# Minibinder replacements against 6,7-dimethyl-8-ribityllumazine synthase 1

The target was bacterial 6,7-dimethyl-8-ribityllumazine synthase 1.

Target sequence: MTDPVPPRIAIVVSQFNPEVTDGLLKGALDHLAAQGAPVAAPDIIAAPGAYELPLIAQTLARTGRYAGVVCLGCVIKGETAHFEFISLGASLGLMAAGLQTETPVSFGVLTTYTDEQAVARSRDDAENKGREAANACLSTVQTLRRIRENALA

Starting binder: MTALEEFLARATPEQRELADRFYEALDASGAEDPDEKFRVFMDWAESQPDLLFLFQFFGLYMQERGVSLFGH

In silico complex, binder last:
Amino acid sequence: MTDPVPPRIAIVVSQFNPEVTDGLLKGALDHLAAQGAPVAAPDIIAAPGAYELPLIAQTLARTGRYAGVVCLGCVIKGETAHFEFISLGASLGLMAAGLQTETPVSFGVLTTYTDEQAVARSRDDAENKGREAANACLSTVQTLRRIRENALA
Amino acid sequence: MTALEEFLARATPEQRELADRFYEALDASGAEDPDEKFRVFMDWAESQPDLLFLFQFFGLYMQERGVSLFGH
Repeated sequence: MTDPVPPRIAIVVSQFNPEVTDGLLKGALDHLAAQGAPVAAPDIIAAPGAYELPLIAQTLARTGRYAGVVCLGCVIKGETAHFEFISLGASLGLMAAGLQTETPVSFGVLTTYTDEQAVARSRDDAENKGREAANACLSTVQTLRRIRENALA
Repeated sequence: MTALEEFLARATPEQRELADRFYEALDASGAEDPDEKFRVFMDWAESQPDLLFLFQFFGLYMQERGVSLFGH
């Protein structure tokens, strides 16, 4: 019996709030490496902001080359009145991307009222939202593998 | 073609009809500034089918009019 092939995971990271999203990325990368599914540089994809995450994630999933996609972003309530639209739109889009491709697409997008709240969830600790999203993605990948293997039995 | 025009060209007739109904609701509301338009959309959309299409459509509609949806 050989060890199963490690799942290949893509990460899509929003570039708008880089102080926050760089921390989320580090948390996700560290967790995936520790779990035996390290992510190579070509599999880390930049997005301009949270609004683009669903299309990019769906495109990656449609290639059939990734067992799962981790999406990382940060939306902080500011001067714009459309915070709620962007937050809900990103959530709906990422859920649809996963369902339409039957591929885990995890939601590592911070939606906070303050910068301090976002920074607190992007530090190098157990509260890192990027770490949580990576864990959810990998766990779901493993669950789907077990389901699909049982269906073949 | 604009991104919105390309998106609508791929839409079904039913989806294009939904977009037209939103334009009618928006016109009837008199909404002119972005915050008003977001409110009209959110209130109107809750009773409509095909929310994913509608959110994509409205996002492109607002972007075409210069409203930034990103970076917040």

All structures and binding outcomes below were computed from models of the complex, not measured.

## 1. S68P

S68P was predicted to strengthen binding and became the current lead. In this binder loop, serine and proline both made a backbone hydrogen bond to target His82. Proline may have stiffened the loop in a useful shape, and binder His72 gained a backbone-to-backbone bond with target Tyr51.

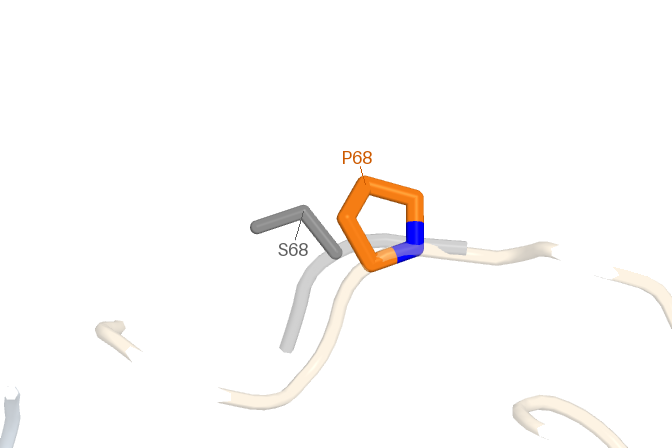
S68P, with the old side chain gray and the new one orange; target residues, blue in close-ups, are too distant to appear here. Dashes in these pictures mark polar contacts in a single prediction; only those that persist from model to model count as bonds in the text.

## 2. F38Y

Computed binding went down with F38Y. Phe38, in binder helix 3, had rested against target His82 and Phe85. Tyrosine kept both, reached target Ala81 and hydrogen-bonded to His82, while binder Arg39 gained a salt bridge to target Glu84. Although binder Phe70 lost touch with target Tyr51, the contacts did not readily explain the decline.

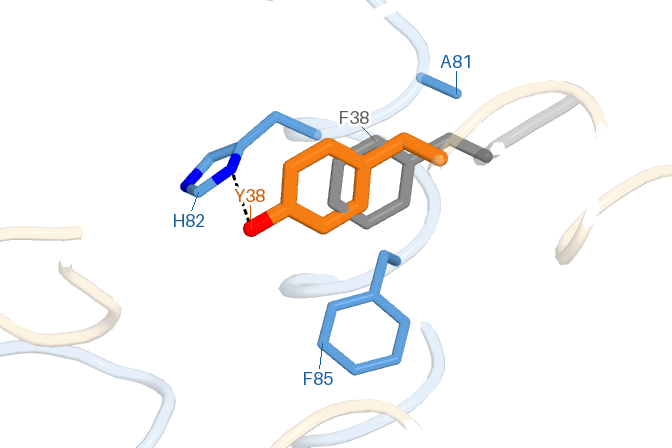
F38Y beside target Ala81, His82 and Phe85.

## 3. F70S

F70S brought a predicted gain and joined S68P in the current lead. The binder's loop phenylalanine had lain against target Tyr51 and Glu52. Serine hydrogen-bonded to Glu52 instead, and binder Gln63 gained a hydrogen bond to Tyr51. A small polar group probably suited the charged glutamate better than a bulky ring.

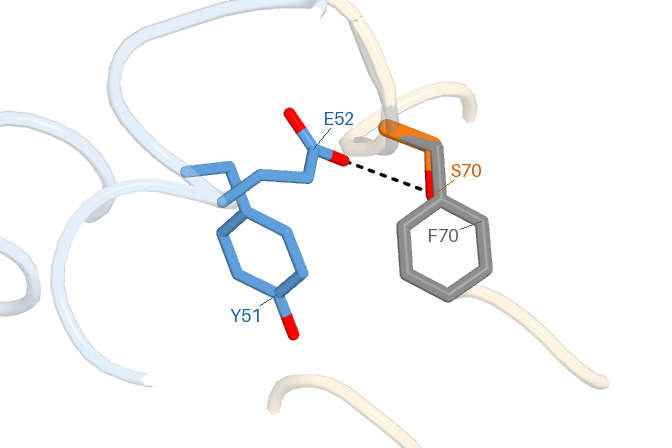
F70S with target Tyr51 and Glu52.

## 4. D35E and F55S

Together, D35E and F55S gave a large predicted loss. Binder Asp35 had contacted target Thr80, while Phe55 in binder helix 4 had covered target Phe85, Leu88, Gly89 and Leu92. The new design could not be placed reliably. Stripping the ring from that hydrophobic patch was the likelier cause, but neither replacement was tested alone.

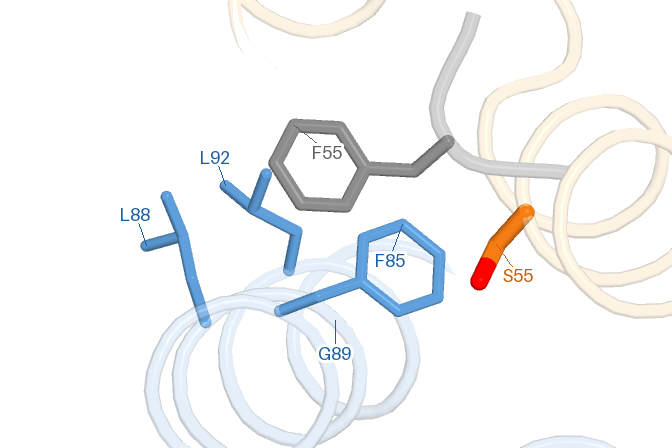
F55S facing target Phe85, Leu88, Gly89 and Leu92.

## 5. F41R and L69F

F41R with L69F was predicted to weaken binding greatly. Binder Phe41 and Leu69 had both met target Phe85, with Leu69 also touching target Tyr51 and Ile86. No dependable binding arrangement emerged. A charge in this nonpolar cluster, crowding by the new ring, or both could have been responsible.

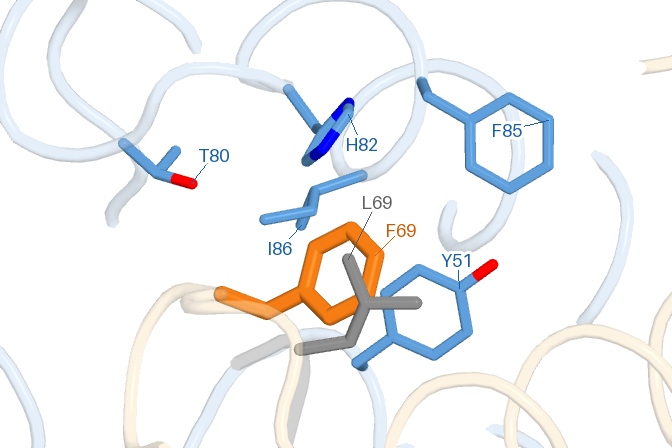
L69F among target Tyr51, Thr80, His82, Phe85 and Ile86.

## 6. Q63W

With Q63W, computed binding fell sharply. Gln63 in binder helix 4 had hydrogen-bonded to target Tyr51, whereas tryptophan found no lasting partner on the target. Beyond the loss of that bond, the large indole may have been hard to accommodate.

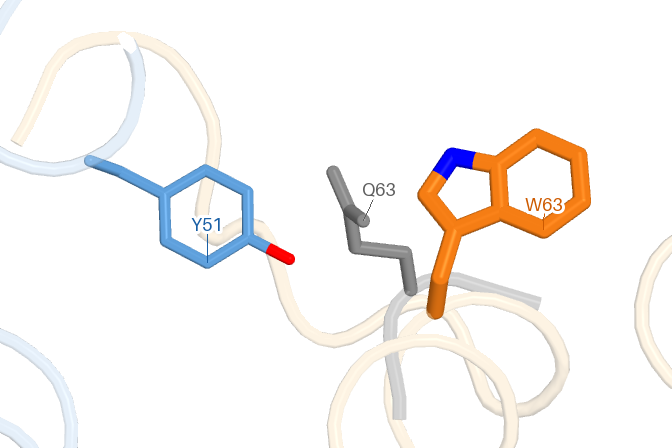
Q63W near target Tyr51.

## 7. F38H

F38H produced a large predicted loss. In the current lead, Phe38 sat against target Ala81, His82 and Phe85; with histidine, the binder's placement became uncertain. The smaller, more polar ring was probably a poor substitute in this hydrophobic contact.

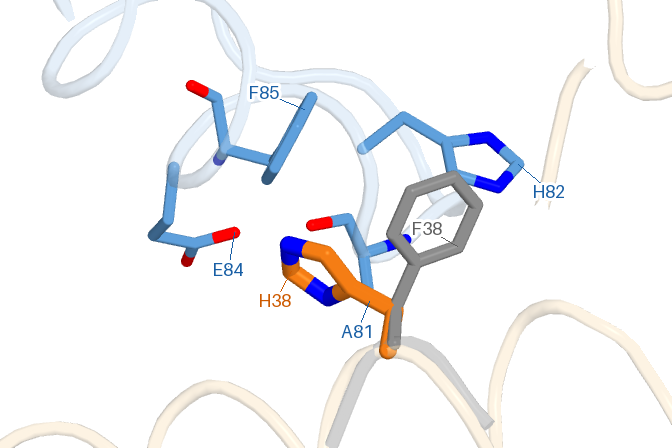
F38H with target Ala81, His82, Glu84 and Phe85.

## 8. G59V

Computed binding dropped steeply with G59V. Gly59 in binder helix 4 had only grazed target Tyr51 and Phe85, and the valine design yielded no trustworthy complex. Glycine's lack of a side chain may have left room for those rings that branched valine took away.

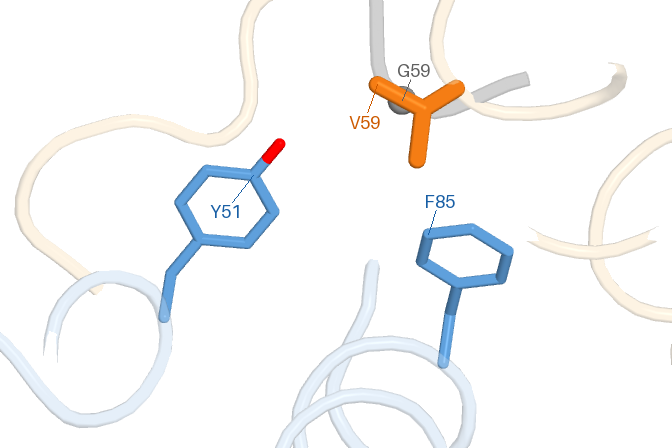
G59V beside target Tyr51 and Phe85.

## 9. D35Q

D35Q was predicted to weaken binding. Asp35 in binder helix 3 had leaned on target Thr80, while glutamine only brushed target Ala81. The shorter side chain or its negative charge may have fitted this spot better.

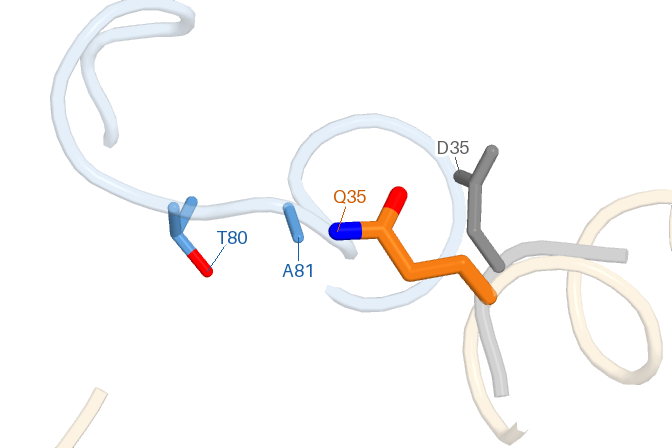
D35Q near target Thr80 and Ala81.

## 10. R39P and Q63E

R39P and Q63E left computed binding about the same and were not kept. Proline gave up binder Arg39's faint contact with target Ala81, and binder Glu63 merely skimmed target Tyr51 where glutamine had hydrogen-bonded. Binder Asp35, Phe38 and Pro68 also lost links to target Thr80, Ala81 and His82, respectively. Why these losses cost so little was unclear.

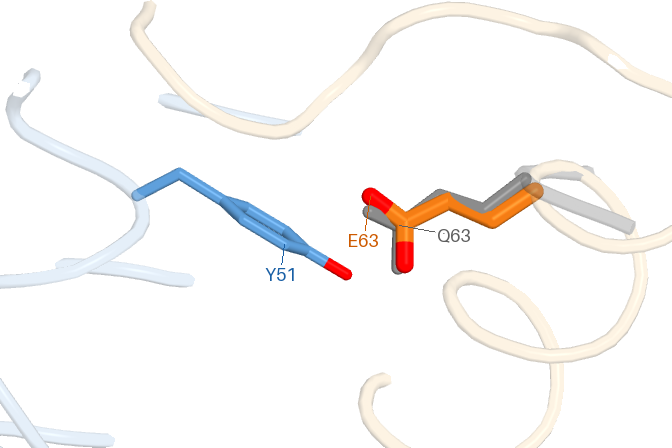
Q63E beside target Tyr51.

## 11. S70Y

A predicted loss followed S70Y. The binder's loop tyrosine lay against target Glu52 without serine's hydrogen bond, and the bond from binder Gln63 to target Tyr51 disappeared. That bond had also been absent with phenylalanine here, suggesting that a large ring disturbed the local polar contacts.

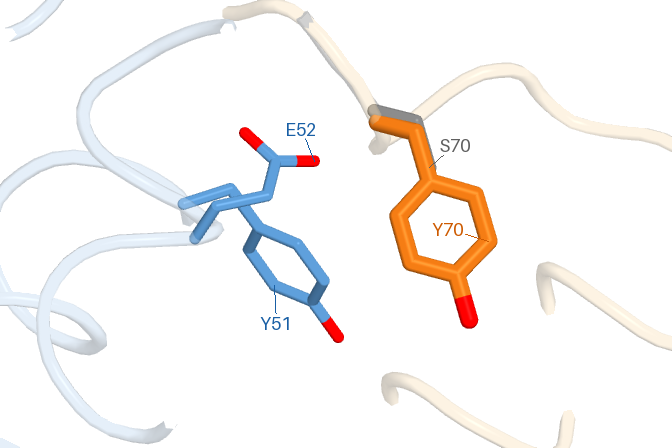
S70Y with target Tyr51 and Glu52.

## 12. G71F

G71F made no appreciable difference to predicted binding, so the current lead stood. The binder loop traded glycine's backbone hydrogen bond to target Glu52 for hydrophobic contact with target Phe16, Val75 and Ile86. Hydrogen bonds from binder Gln63, Pro68 and His72 to target Tyr51, His82 and Ala50, respectively, also vanished, perhaps cancelling any benefit.

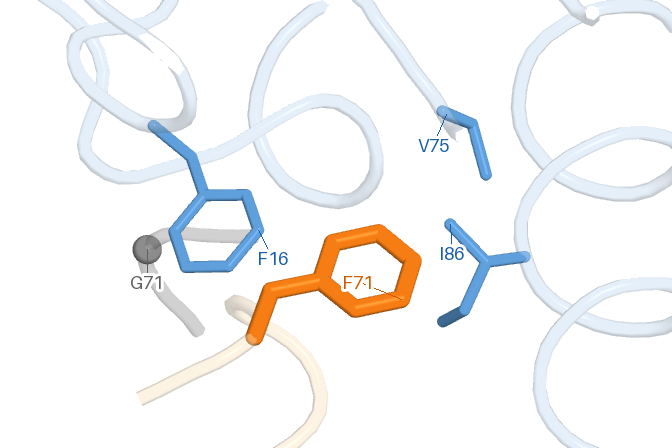
G71F near target Phe16, Val75 and Ile86, with the old binder overlaid on the new pose.

## 13. M42V and H72M

Computed binding went up with M42V and H72M, and both entered the current lead. Val42 in binder helix 3 retained methionine's contacts with target Glu84 and Phe85. In the binder loop, Met72 kept the backbone bond to target Ala50 and contact with target His82 and Ile86; it added target Phe83 but gave up Phe16 and the backbone bond to Tyr51.

Binder Ser70 also lost its hydrogen bond to target Glu52, so that bond appeared dispensable. Flexible, nonpolar methionine may have suited the Phe83 and Ile86 surface, but neither replacement could be credited separately.

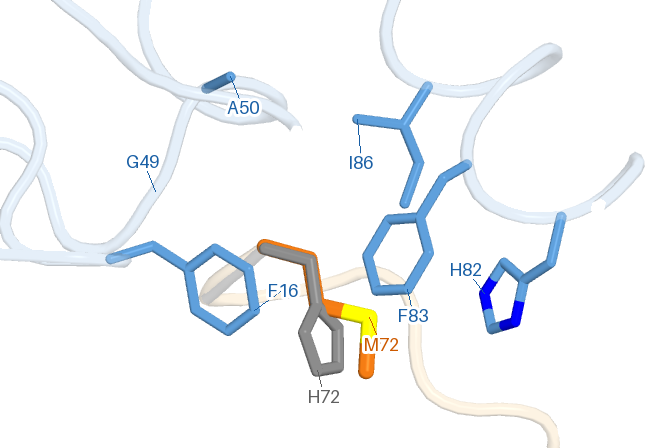
H72M among target Phe16, Gly49, Ala50, His82, Phe83 and Ile86.

## 14. L69I and M72S

The pair L69I and M72S was predicted to weaken binding. Binder Ile69 still met target Tyr51 and Phe85 and added a backbone bond to His82, but no longer reached Ile86. Binder Ser72 touched only target Val75, surrendering all of methionine's contacts. Reduced hydrophobic cover of Ile86 was a plausible cause, and both replacements had a part in that change.

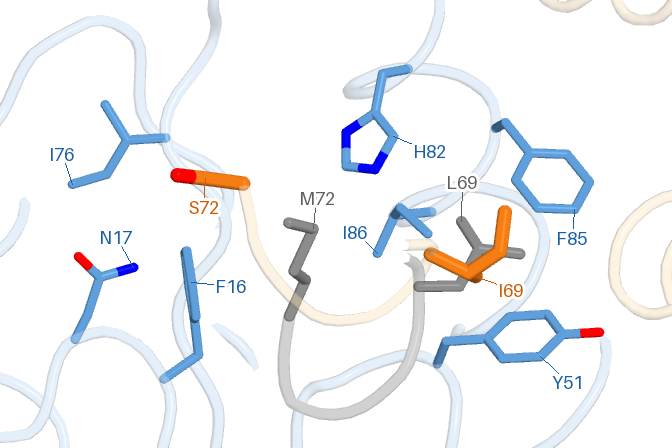
M72S and L69I with target Phe16, Asn17, Tyr51, Ile76, His82, Phe85 and Ile86, the old binder overlaid on the new pose.

## 15. F38M

F38M sent computed binding far down. Binder Met38 touched target Ala81, His82 and Phe85, just as phenylalanine had. However, the binder loop lost the Pro68 bond to target His82, the Leu69 contact with target Ile86 and the Met72 contact with target Phe83. The rigid ring may have supported the loop's seating in a way that a flexible chain could not.

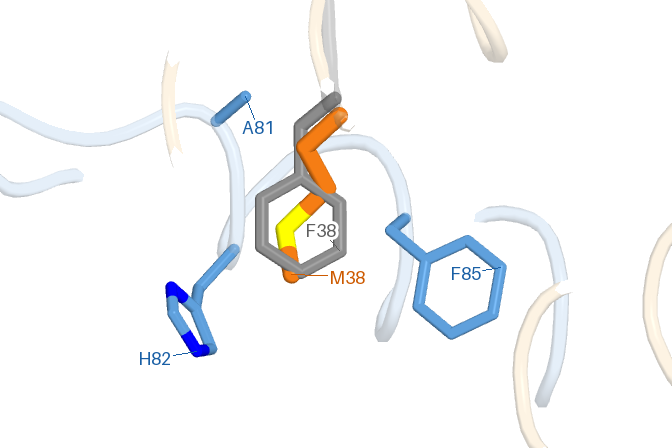
F38M facing target Ala81, His82 and Phe85.

## 16. P68D

P68D led to a large predicted loss. The binder's backbone bond to target His82 disappeared, and neighboring Leu69 came away from target Phe85. Serine had supported that bond too, so aspartate's charge may have mattered alongside the loss of proline's rigidity.

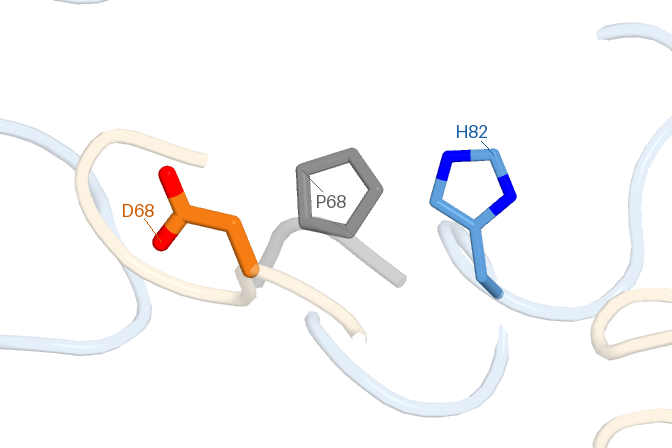
P68D near target His82.

## The final design and what this target favors

Design 13 ranked best overall, carrying M42V, S68P, F70S and H72M. Its interface was modelled with confidence, and its predicted binding was far stronger than that of the starting binder.

Final sequence: MTALEEFLARATPEQRELADRFYEALDASGAEDPDEKFRVFVDWAESQPDLLFLFQFFGLYMQERGVPLSGM

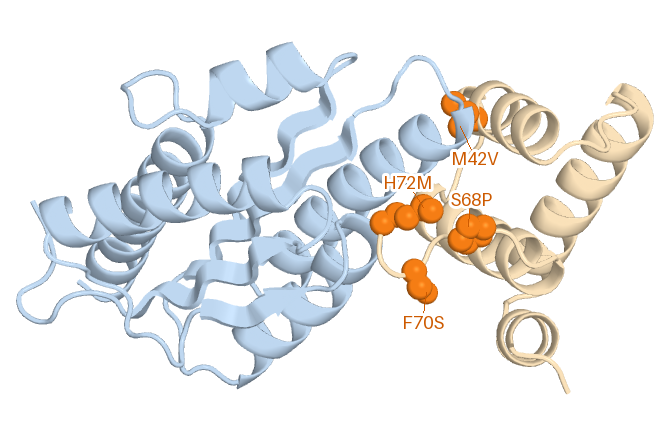
The whole final complex, with the target pale blue, the binder pale orange and side chains that differ from the start as orange spheres.

The predictions favor hydrophobic cover of target Phe85 and the helical surface running on to Leu92 and Ala96. Binder Phe38, Phe41, Val42, Phe55, Phe58 and Leu69 surrounded Phe85, while binder Leu51 and Leu52 extended the patch. Binder position 38 had the clearest preference, with phenylalanine outranking tyrosine, histidine and methionine.

In the binder loop, the models favor proline at 68, a small polar residue at 70 and backbone hydrogen bonds to target His82, Glu52 and Ala50. Methionine at 72 was supported only by paired replacements. Binder Arg39 and Gln63 made polar links to target Glu84 and Tyr51, though changing both in an earlier lead had little effect.

The predictions argue against valine at binder position 59, large rings at 63 or 70, glutamine at 35 and aspartate at 68. Less certainly, they disfavor polar residues at 41, 55 and 72. Above all, they favor keeping the hydrophobic cluster and the loop seated together, since new contacts alone did not ensure a predicted gain.